# Shaping an Antibody Fv Against a Head Decoration Protein

An arginine projects from a helix near the N-terminus of the target, a head decoration protein from Hyphomicrobiales, offering both a positive charge and a long hydrocarbon stem. An antibody Fv was modelled against this site and then varied. All structures and outcomes here are computational predictions, untested by experiment.

Target sequence: MTAADTPTAAIARLEGALARRGETVTIRRYTAATGTPRPKTDVAGIKAHVRAVRADELVGSITQNDSKVIMSPTGISALLPLRKGDKVLVADAEKNVEFASHIRVQDVLVRIELTVTG

Starting Fv: VH: EVQLQQSGAEVVRSGASVKLSCTASGFDIDFFFMHWVKQRPEKGLEWIGWIFDPDDTSYVPKFQGKATMTADTSSNTAYLQLSSLTSEDTAVYYCNARGFDYGGREDYWGQGTLVTVSA VL: DIVMTQSQKFMSTSVGDRVSITCKASQNVGSNVAWYQQKPGQSPKLMIYSASNRFTGVPDRFTGSGSGTDFTLTISNMQSEDLADYFCQQLHSDYYTFGAGTKLELK

Backbone model:
Amino acid sequence: MTAADTPTAAIARLEGALARRGETVTIRRYTAATGTPRPKTDVAGIKAHVRAVRADELVGSITQNDSKVIMSPTGISALLPLRKGDKVLVADAEKNVEFASHIRVQDVLVRIELTVTG
Amino acid sequence: EVQLQQSGAEVVRSGASVKLSCTASGFDIDFFFMHWVKQRPEKGLEWIGWIFDPDDTSYVPKFQGKATMTADTSSNTAYLQLSSLTSEDTAVYYCNARGFDYGGREDYWGQGTLVTVSA
Amino acid sequence: DIVMTQSQKFMSTSVGDRVSITCKASQNVGSNVAWYQQKPGQSPKLMIYSASNRFTGVPDRFTGSGSGTDFTLTISNMQSEDLADYFCQQLHSDYYTFGAGTKLELK
């Protein structure tokens, strides 16, 4: 395994790119089905790369009007693993997580890719 | 939608330099390893190296000094400069984008650029 | 440098055949081998990574196997669109190297 392929290198490269080009998002999990207001946990200030779903990523009801949200696992450990039913606030608009991919290198989580609708 | 578009074919004289470009659309090159691969007309493939950002590169030793990889994130373009050209440099050069994890999730290739070195 | 040897440059085959293309590494590369398909005038296309994993969209008839030094790409029920050059690549060392290729031709 070269230095380019280590979990530490993968996280550092992702975080560098997110620092340069990422948007700030909030990860939200509602903790009960009801309430006024519904109880929730937010993790704010997360840098993420937000882009449209590509044609080669279309599955089920996902369209190219939906988004991919790509982030480092750093700073969101309280909510890991992310899952369908979680929310992402992008420019203050609440989006629904439909798919959550947890990418590992040498069994270390290095990247999370969410497919979001809404 | 996703595309790596490489610059057009080049005919250049021996001893000169050439700079090839590879422009991405549909994704941001900041999030990819940008690889360069040489293919001679009757031969297989030779890996030249990769660039991740301006300061993070790896080159095969035989290409150090011959090849210089750079990237411009504002234009979403990777570059390969070849110097002191000889007939051995006549080849098709491909750019290839690979995601962070090297798994089979993201692998995009440009169409290739033919470089022909004349005497 | 790690040399990847594809001992057969050409292989004759027919539609429906089972075809096996071999690749031998000059030293142990674990499972760090990829296979590429290349048709005339086109760029390479990733088929198999990590010795045995099919890339997205690659048909089930393509199977990668092997570890260490001996690797095989097998095409079951060969189709006319599978006629191409096939290259192995090791990604074990800091300097990736390719085999010289095996061209599938119709009998």

Binder residues are marked VH or VL and numbered sequentially along each chain; unmarked residues belong to the target. At the start, VH F33, VH F52 and VH D56 met that arginine, R13. Each round was built on the best design up to that point, called the parent sequence.

## Round 1: VH F31L and VH D56Y

What VH F31L and VH D56Y did to predicted binding was weaken it greatly. In CDR-H1, VH F31 had rested against A17, L18, R21 and H49, while VH D56 in CDR-H2 had formed a salt bridge with R13. The variant lost both an aromatic ring and a charge, and could not be placed reliably, so their effects could not be separated.

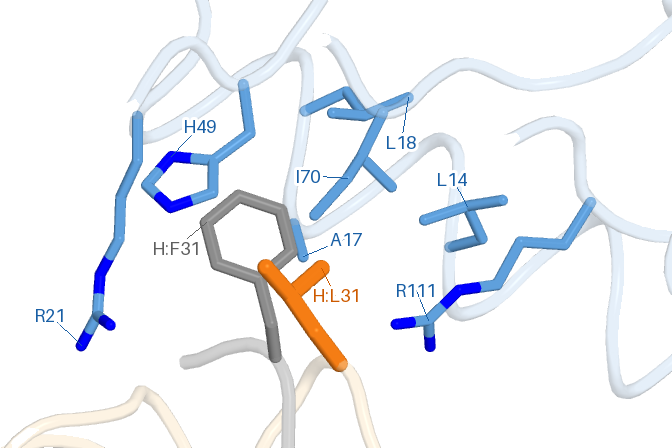
VH F31L is shown near target A17, L18, R21 and H49, with the old side chain gray, the new one orange and target residues blue. Here and below, any dashes link polar atoms that lie close in one sampled model; some don't hold up in repeat predictions, and the text doesn't count them.

## Round 2: VH F31L, VH F100Y and VH D101Y

The variant with VH F31L, VH F100Y and VH D101Y behaved in the model as a poorer binder. In CDR-H3, VH F100 had lain against L14 and R111, and VH D101 had grazed I103 and R111. The tyrosines added a hydroxyl beside a leucine and removed an acid near an arginine, but no dependable pose showed which change mattered.

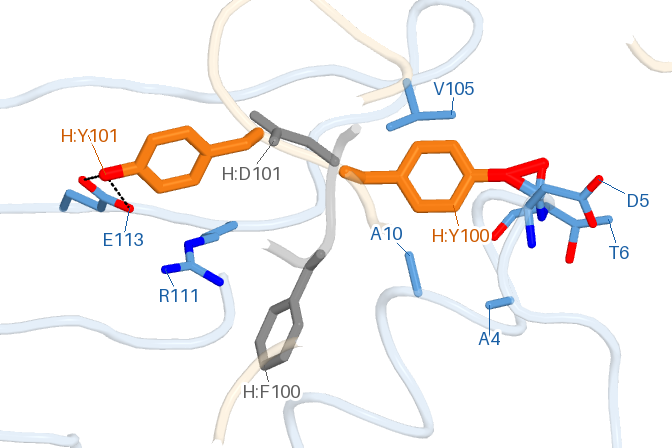
VH F100Y and VH D101Y are shown with target D5, A10, V105 and R111.

## Round 3: VH F31Q

For VH F31Q, the computed result was much weaker binding. The binding mode became uncertain once the ring against A17, L18, R21 and H49 was gone. This lone change suggested that a flexible, polar amide suited that largely hydrophobic patch poorly.

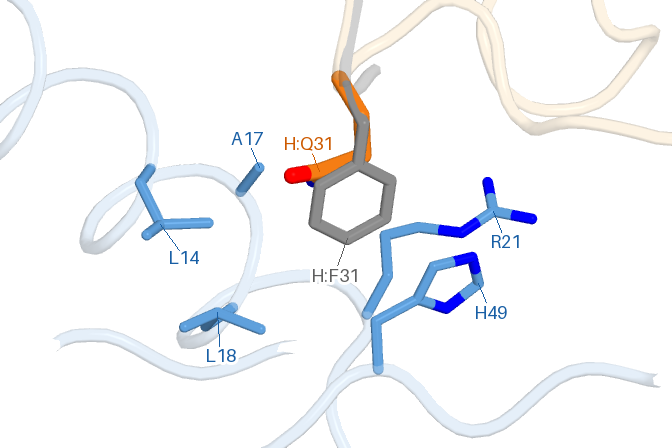
VH F31Q, laid onto the parent's pose, is shown with target L14, A17, L18, R21 and H49.

## Round 4: VH D56N, VL D94E and VL Y96D

Predicted affinity after VH D56N, VL D94E and VL Y96D stood below that of the parent sequence. Neutral asparagine could not reproduce the salt bridge from VH D56 to R13. In CDR-L3, VL D94 had touched T2, and VL Y96 had brushed D5, where a new acid risked repulsion. These explanations remained tentative because the complex was poorly defined.

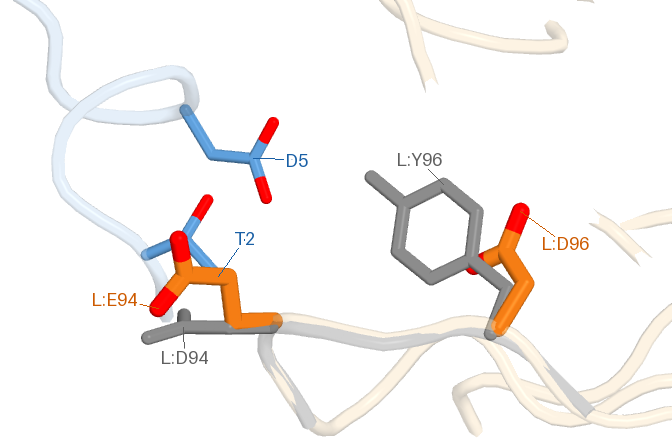
VL D94E and VL Y96D, laid onto the parent's pose, are shown with target T2 and D5.

## Round 5: VH Y102F

Relative to the parent sequence, VH Y102F strengthened the predicted association. This CDR-H3 ring lay against D5 both before and after, so the contacts did not explain the gain. One possibility was that the hydroxyl had been costly to shield from water. The change was carried forward.

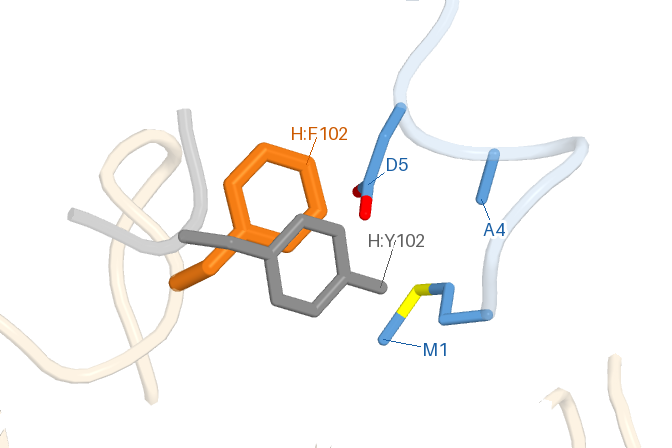
VH Y102F is shown with target M1, A4 and D5.

## Round 6: VL D94N

The VL D94N mutant was classed as roughly neutral for predicted affinity. The aspartate had been hydrogen-bonded to T2, whereas the asparagine only skimmed A3. Elsewhere, the salt bridge between VH R105 and E113 disappeared, as did an unfavorable approach of VH E106 to E57. These effects may have cancelled, and the parent sequence was kept.

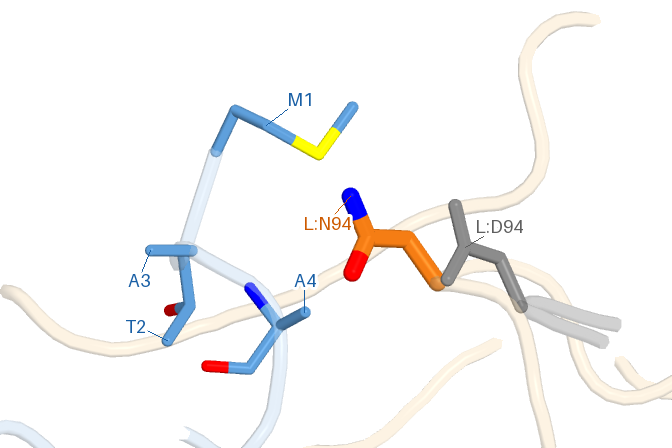
VL D94N is shown with target M1, T2, A3 and A4.

## Round 7: VH W50D

What VH W50D did to modelled binding was weaken it severely. The CDR-H2 tryptophan had packed against A4, and with aspartate no convincing pose emerged. A small charged group probably could not replace the broad indole surface.

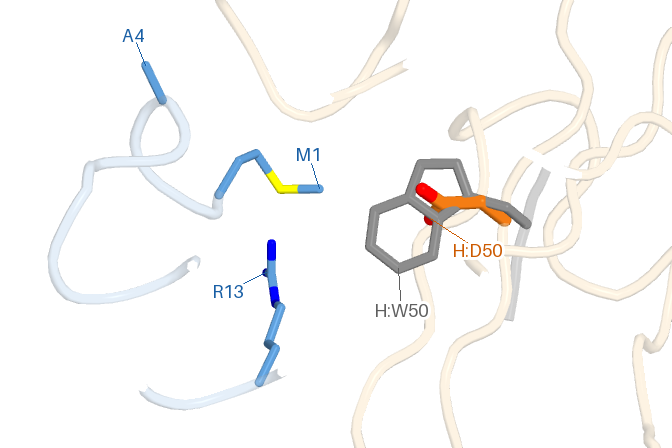
VH W50D is shown with target M1, A4 and R13.

## Round 8: VH F31H

Variant VH F31H behaved as a badly compromised binder in the prediction, with no settled position on the target. Histidine still offered a flat ring to A17, L18, R21 and H49, but a smaller and more polar one. Taken with glutamine, it implied that this patch needed hydrophobic bulk.

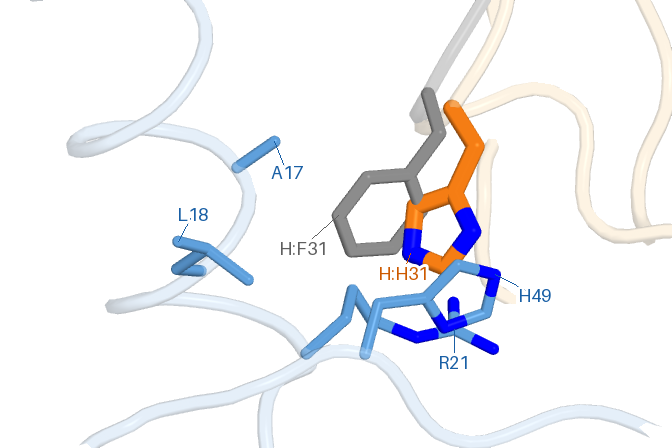
VH F31H, laid onto the parent's pose, is shown with target A17, L18, R21 and H49.

## Round 9: VH F33L

Much tighter binding was computed for VH F33L. Leucine at this CDR-H1 position packed on R13, as phenylalanine had, but the surrounding contacts shifted. VH W50 now reached R13, VH R105 met I103, and VH F100 gained A10 while leaving R111. The smaller side chain probably let its neighbors settle around the helix. This variant became the parent sequence.

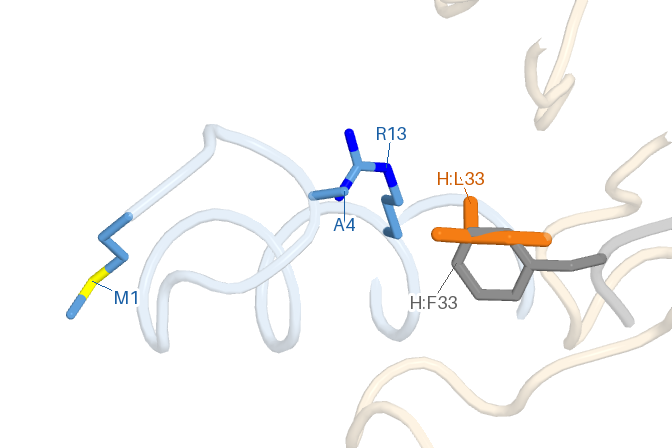
VH F33L is shown with target M1, A4 and R13.

## Round 10: VH R105E

Modelled affinity after VH R105E fell below the parent's. The CDR-H3 arginine had packed on I103, although its charge sat near R111. Glutamate gave up that packing and approached E113, exchanging one like-charge pairing for another. A salt bridge from VH D53 to R20 and a backbone hydrogen bond from VL H92 to T2 also vanished. On this strand surface of mixed charge, the arginine's long stem may have been its useful part.

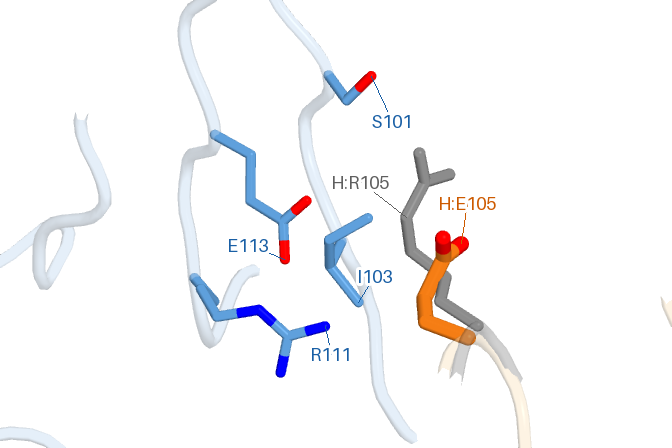
VH R105E is shown with target S101, I103, R111 and E113.

## Round 11: VH D28A and VH D30F

Compared with the parent sequence, VH D28A and VH D30F greatly weakened the predicted association. These CDR-H1 aspartates had formed salt bridges with R21 and R20, respectively. The alanine made no lasting contact, and the phenylalanine lay against A17 and R21. VH T73 gained a hydrogen bond to R21 and VH F102 reached V105, but these apparently could not make up for the lost charges.

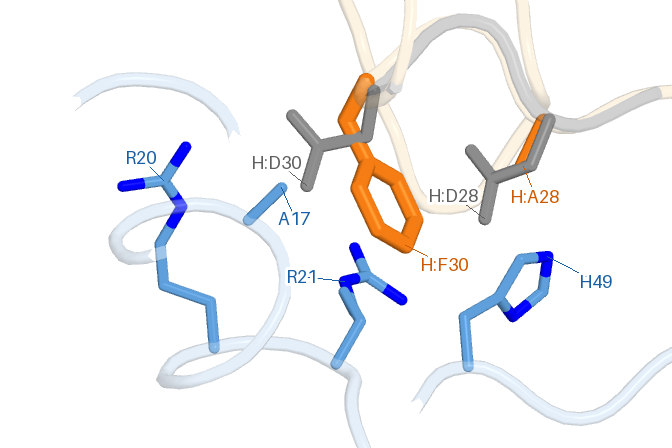
VH D30F and VH D28A are shown with target A17, R20, R21 and H49.

## Round 12: VH D30Y

The prediction classed VH D30Y as affinity-reducing. Tyrosine packed against A17, R20 and R21 and hydrogen-bonded to R20, but could not retain the aspartate's salt bridge. Charge pairing therefore seemed more valuable at this arginine-rich end of the helix than added surface.

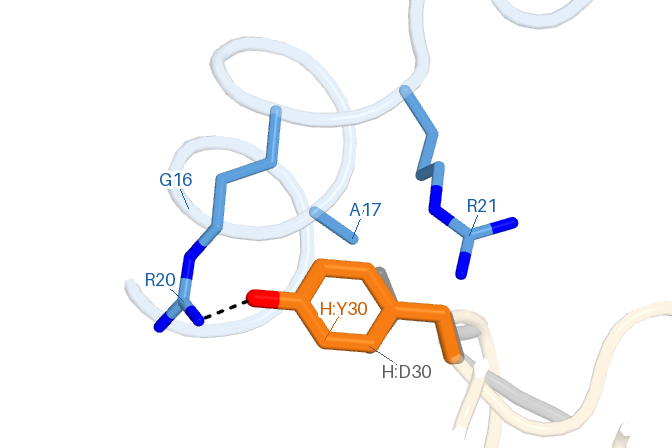
VH D30Y is shown with target G16, A17, R20 and R21.

## Round 13: VH F31N, VH L33W and VH F52D

Together, VH F31N, VH L33W and VH F52D weakened predicted binding drastically. In the parent, VH F31 covered the patch around L18, VH L33 touched R13, and VH F52 spanned R13, A17 and R20. Lost rings or crowding by tryptophan could each have contributed, but the variant's orientation was too uncertain to tell.

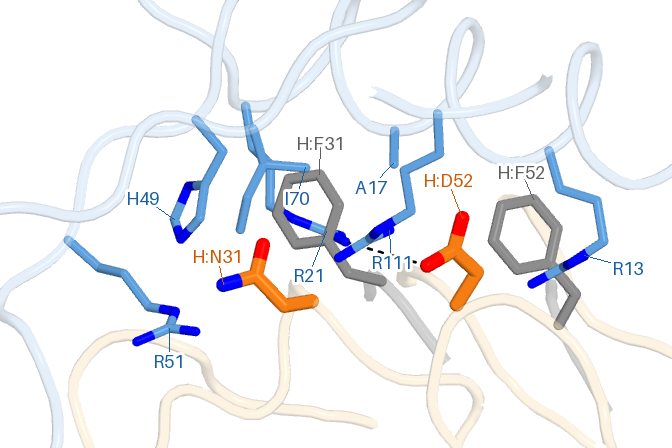
VH F31N and VH F52D are shown with target R13, A17, R21 and H49.

## Round 14: VH F100Y and VL L91M

The variant carrying VH F100Y and VL L91M behaved as a far poorer binder in the model. The tyrosine kept the phenylalanine's contacts with A10 and R13 but lost L14. The CDR-L3 methionine, like leucine, only grazed the N-terminus. VH W50 parted from R13, and VL H92 lost its backbone bond to T2. The hydroxyl may have displaced the ring, although VH F100Y was never tested alone.

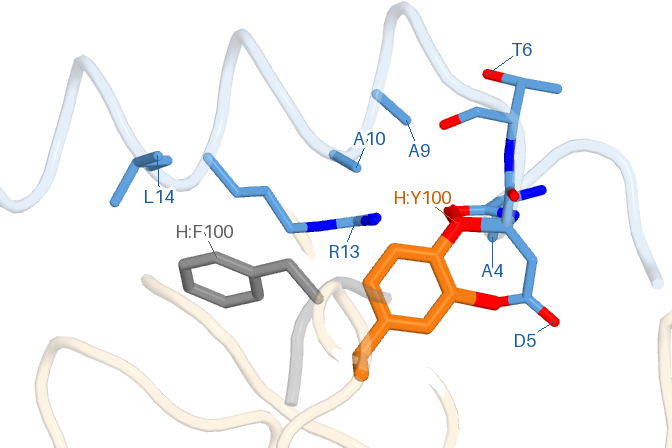
VH F100Y is shown with target A10, R13 and L14.

## Round 15: VL N32R and VL Y95T

The computed outcome of VL N32R and VL Y95T was tighter binding. Neither original residue had held a steady contact, nor did the threonine. The CDR-L1 arginine, however, formed a salt bridge with D5 and hydrogen-bonded to its backbone. It was the likelier contributor, even as VH D53 lost its bridge to R20 and VL H92 its bond to T2. Both changes were carried forward.

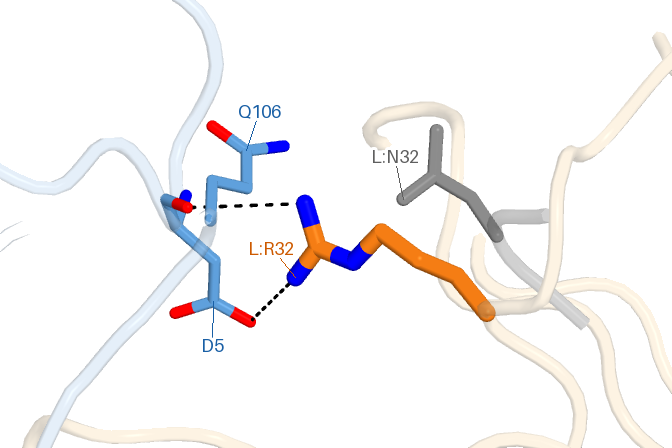
VL N32R is shown with target D5 and Q106.

## Round 16: VH L33F, VH D55G and VL R32Y

Predicted affinity after VH L33F, VH D55G and VL R32Y stood far below the parent's. Restoring phenylalanine preserved its position's contact with R13 but coincided with VH W50 leaving that residue, reversing a gain of round 9. VL Y32 rested on T2 and A3 without the arginine's bonds to D5. VH D30 also lost A17, and VL Y96 lost a hydrogen bond to D5. VH position 55 made no steady contact in either form. Both reversals, at R13 and D5, plausibly contributed.

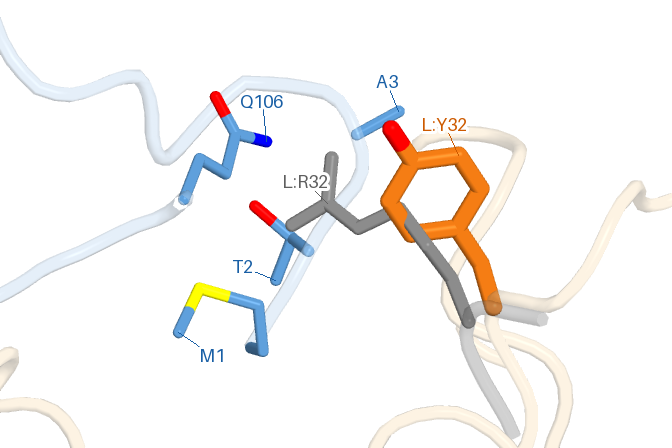
VL R32Y is shown with target M1, T2, A3 and Q106, with the old binder laid onto the new pose.

## Round 17: VH D107N, VL L91S and VL H92Y

Relative to the parent sequence, VH D107N, VL L91S and VL H92Y strengthened the modelled association. None of these CDR-H3 and CDR-L3 positions steadily touched the target before or after. VH L33 gained contact with D5, while VL R32 lost its salt bridge there but kept the backbone hydrogen bond. The contacts gave no clear explanation, though the loops may have resettled. All three changes were retained.

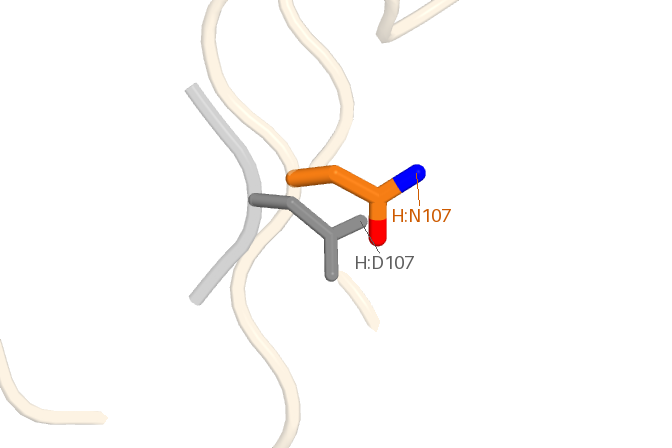
VH D107N is shown with no target residue close enough to be drawn.

## The resulting design

Round 17 gave the best design overall, with a confidently modelled interface and much stronger predicted binding than the start. It carried VH F33L, VH Y102F, VH D107N, VL N32R, VL L91S, VL H92Y and VL Y95T.

Final Fv: VH: EVQLQQSGAEVVRSGASVKLSCTASGFDIDFFLMHWVKQRPEKGLEWIGWIFDPDDTSYVPKFQGKATMTADTSSNTAYLQLSSLTSEDTAVYYCNARGFDFGGRENYWGQGTLVTVSA VL: DIVMTQSQKFMSTSVGDRVSITCKASQNVGSRVAWYQQKPGQSPKLMIYSASNRFTGVPDRFTGSGSGTDFTLTISNMQSEDLADYFCQQSYSDTYTFGAGTKLELK

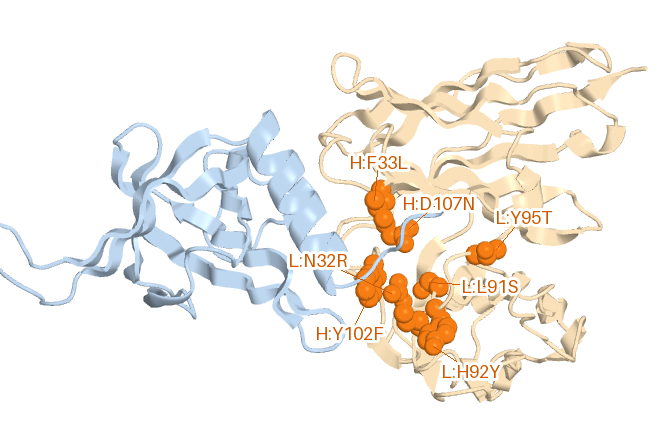
The final complex is shown with the target pale blue, the binder pale orange and side chains that differ from the start as orange spheres.

## What the target wants from a binder

The predictions favored hydrophobic packing along the target helix. Phenylalanine at VH 31 covered L14, A17, L18, R21 and H49, and every variant that replaced it fared worse. Around R13, leucine was preferred to phenylalanine at VH 33, alongside tryptophan at VH 50. VH F52 and VH F100 completed this cluster, although they were changed only in combinations.

Acids were favored opposite the helix arginines: VH D30 for R20 and, on less direct evidence, VH D28 for R21 and VH D56 for R13. Near D5, the models preferred phenylalanine to tyrosine at VH 102, and probably arginine at VL 32. Beside I103, arginine suited VH 105 better than glutamate, while VL 94 tolerated either aspartate or asparagine.

The predictions argued against polar replacements for VH F31 or VH W50, a bulky ring at VH 33, an acid at VH 105 near E113, and trading the CDR-H1 salt bridges for aromatic contact.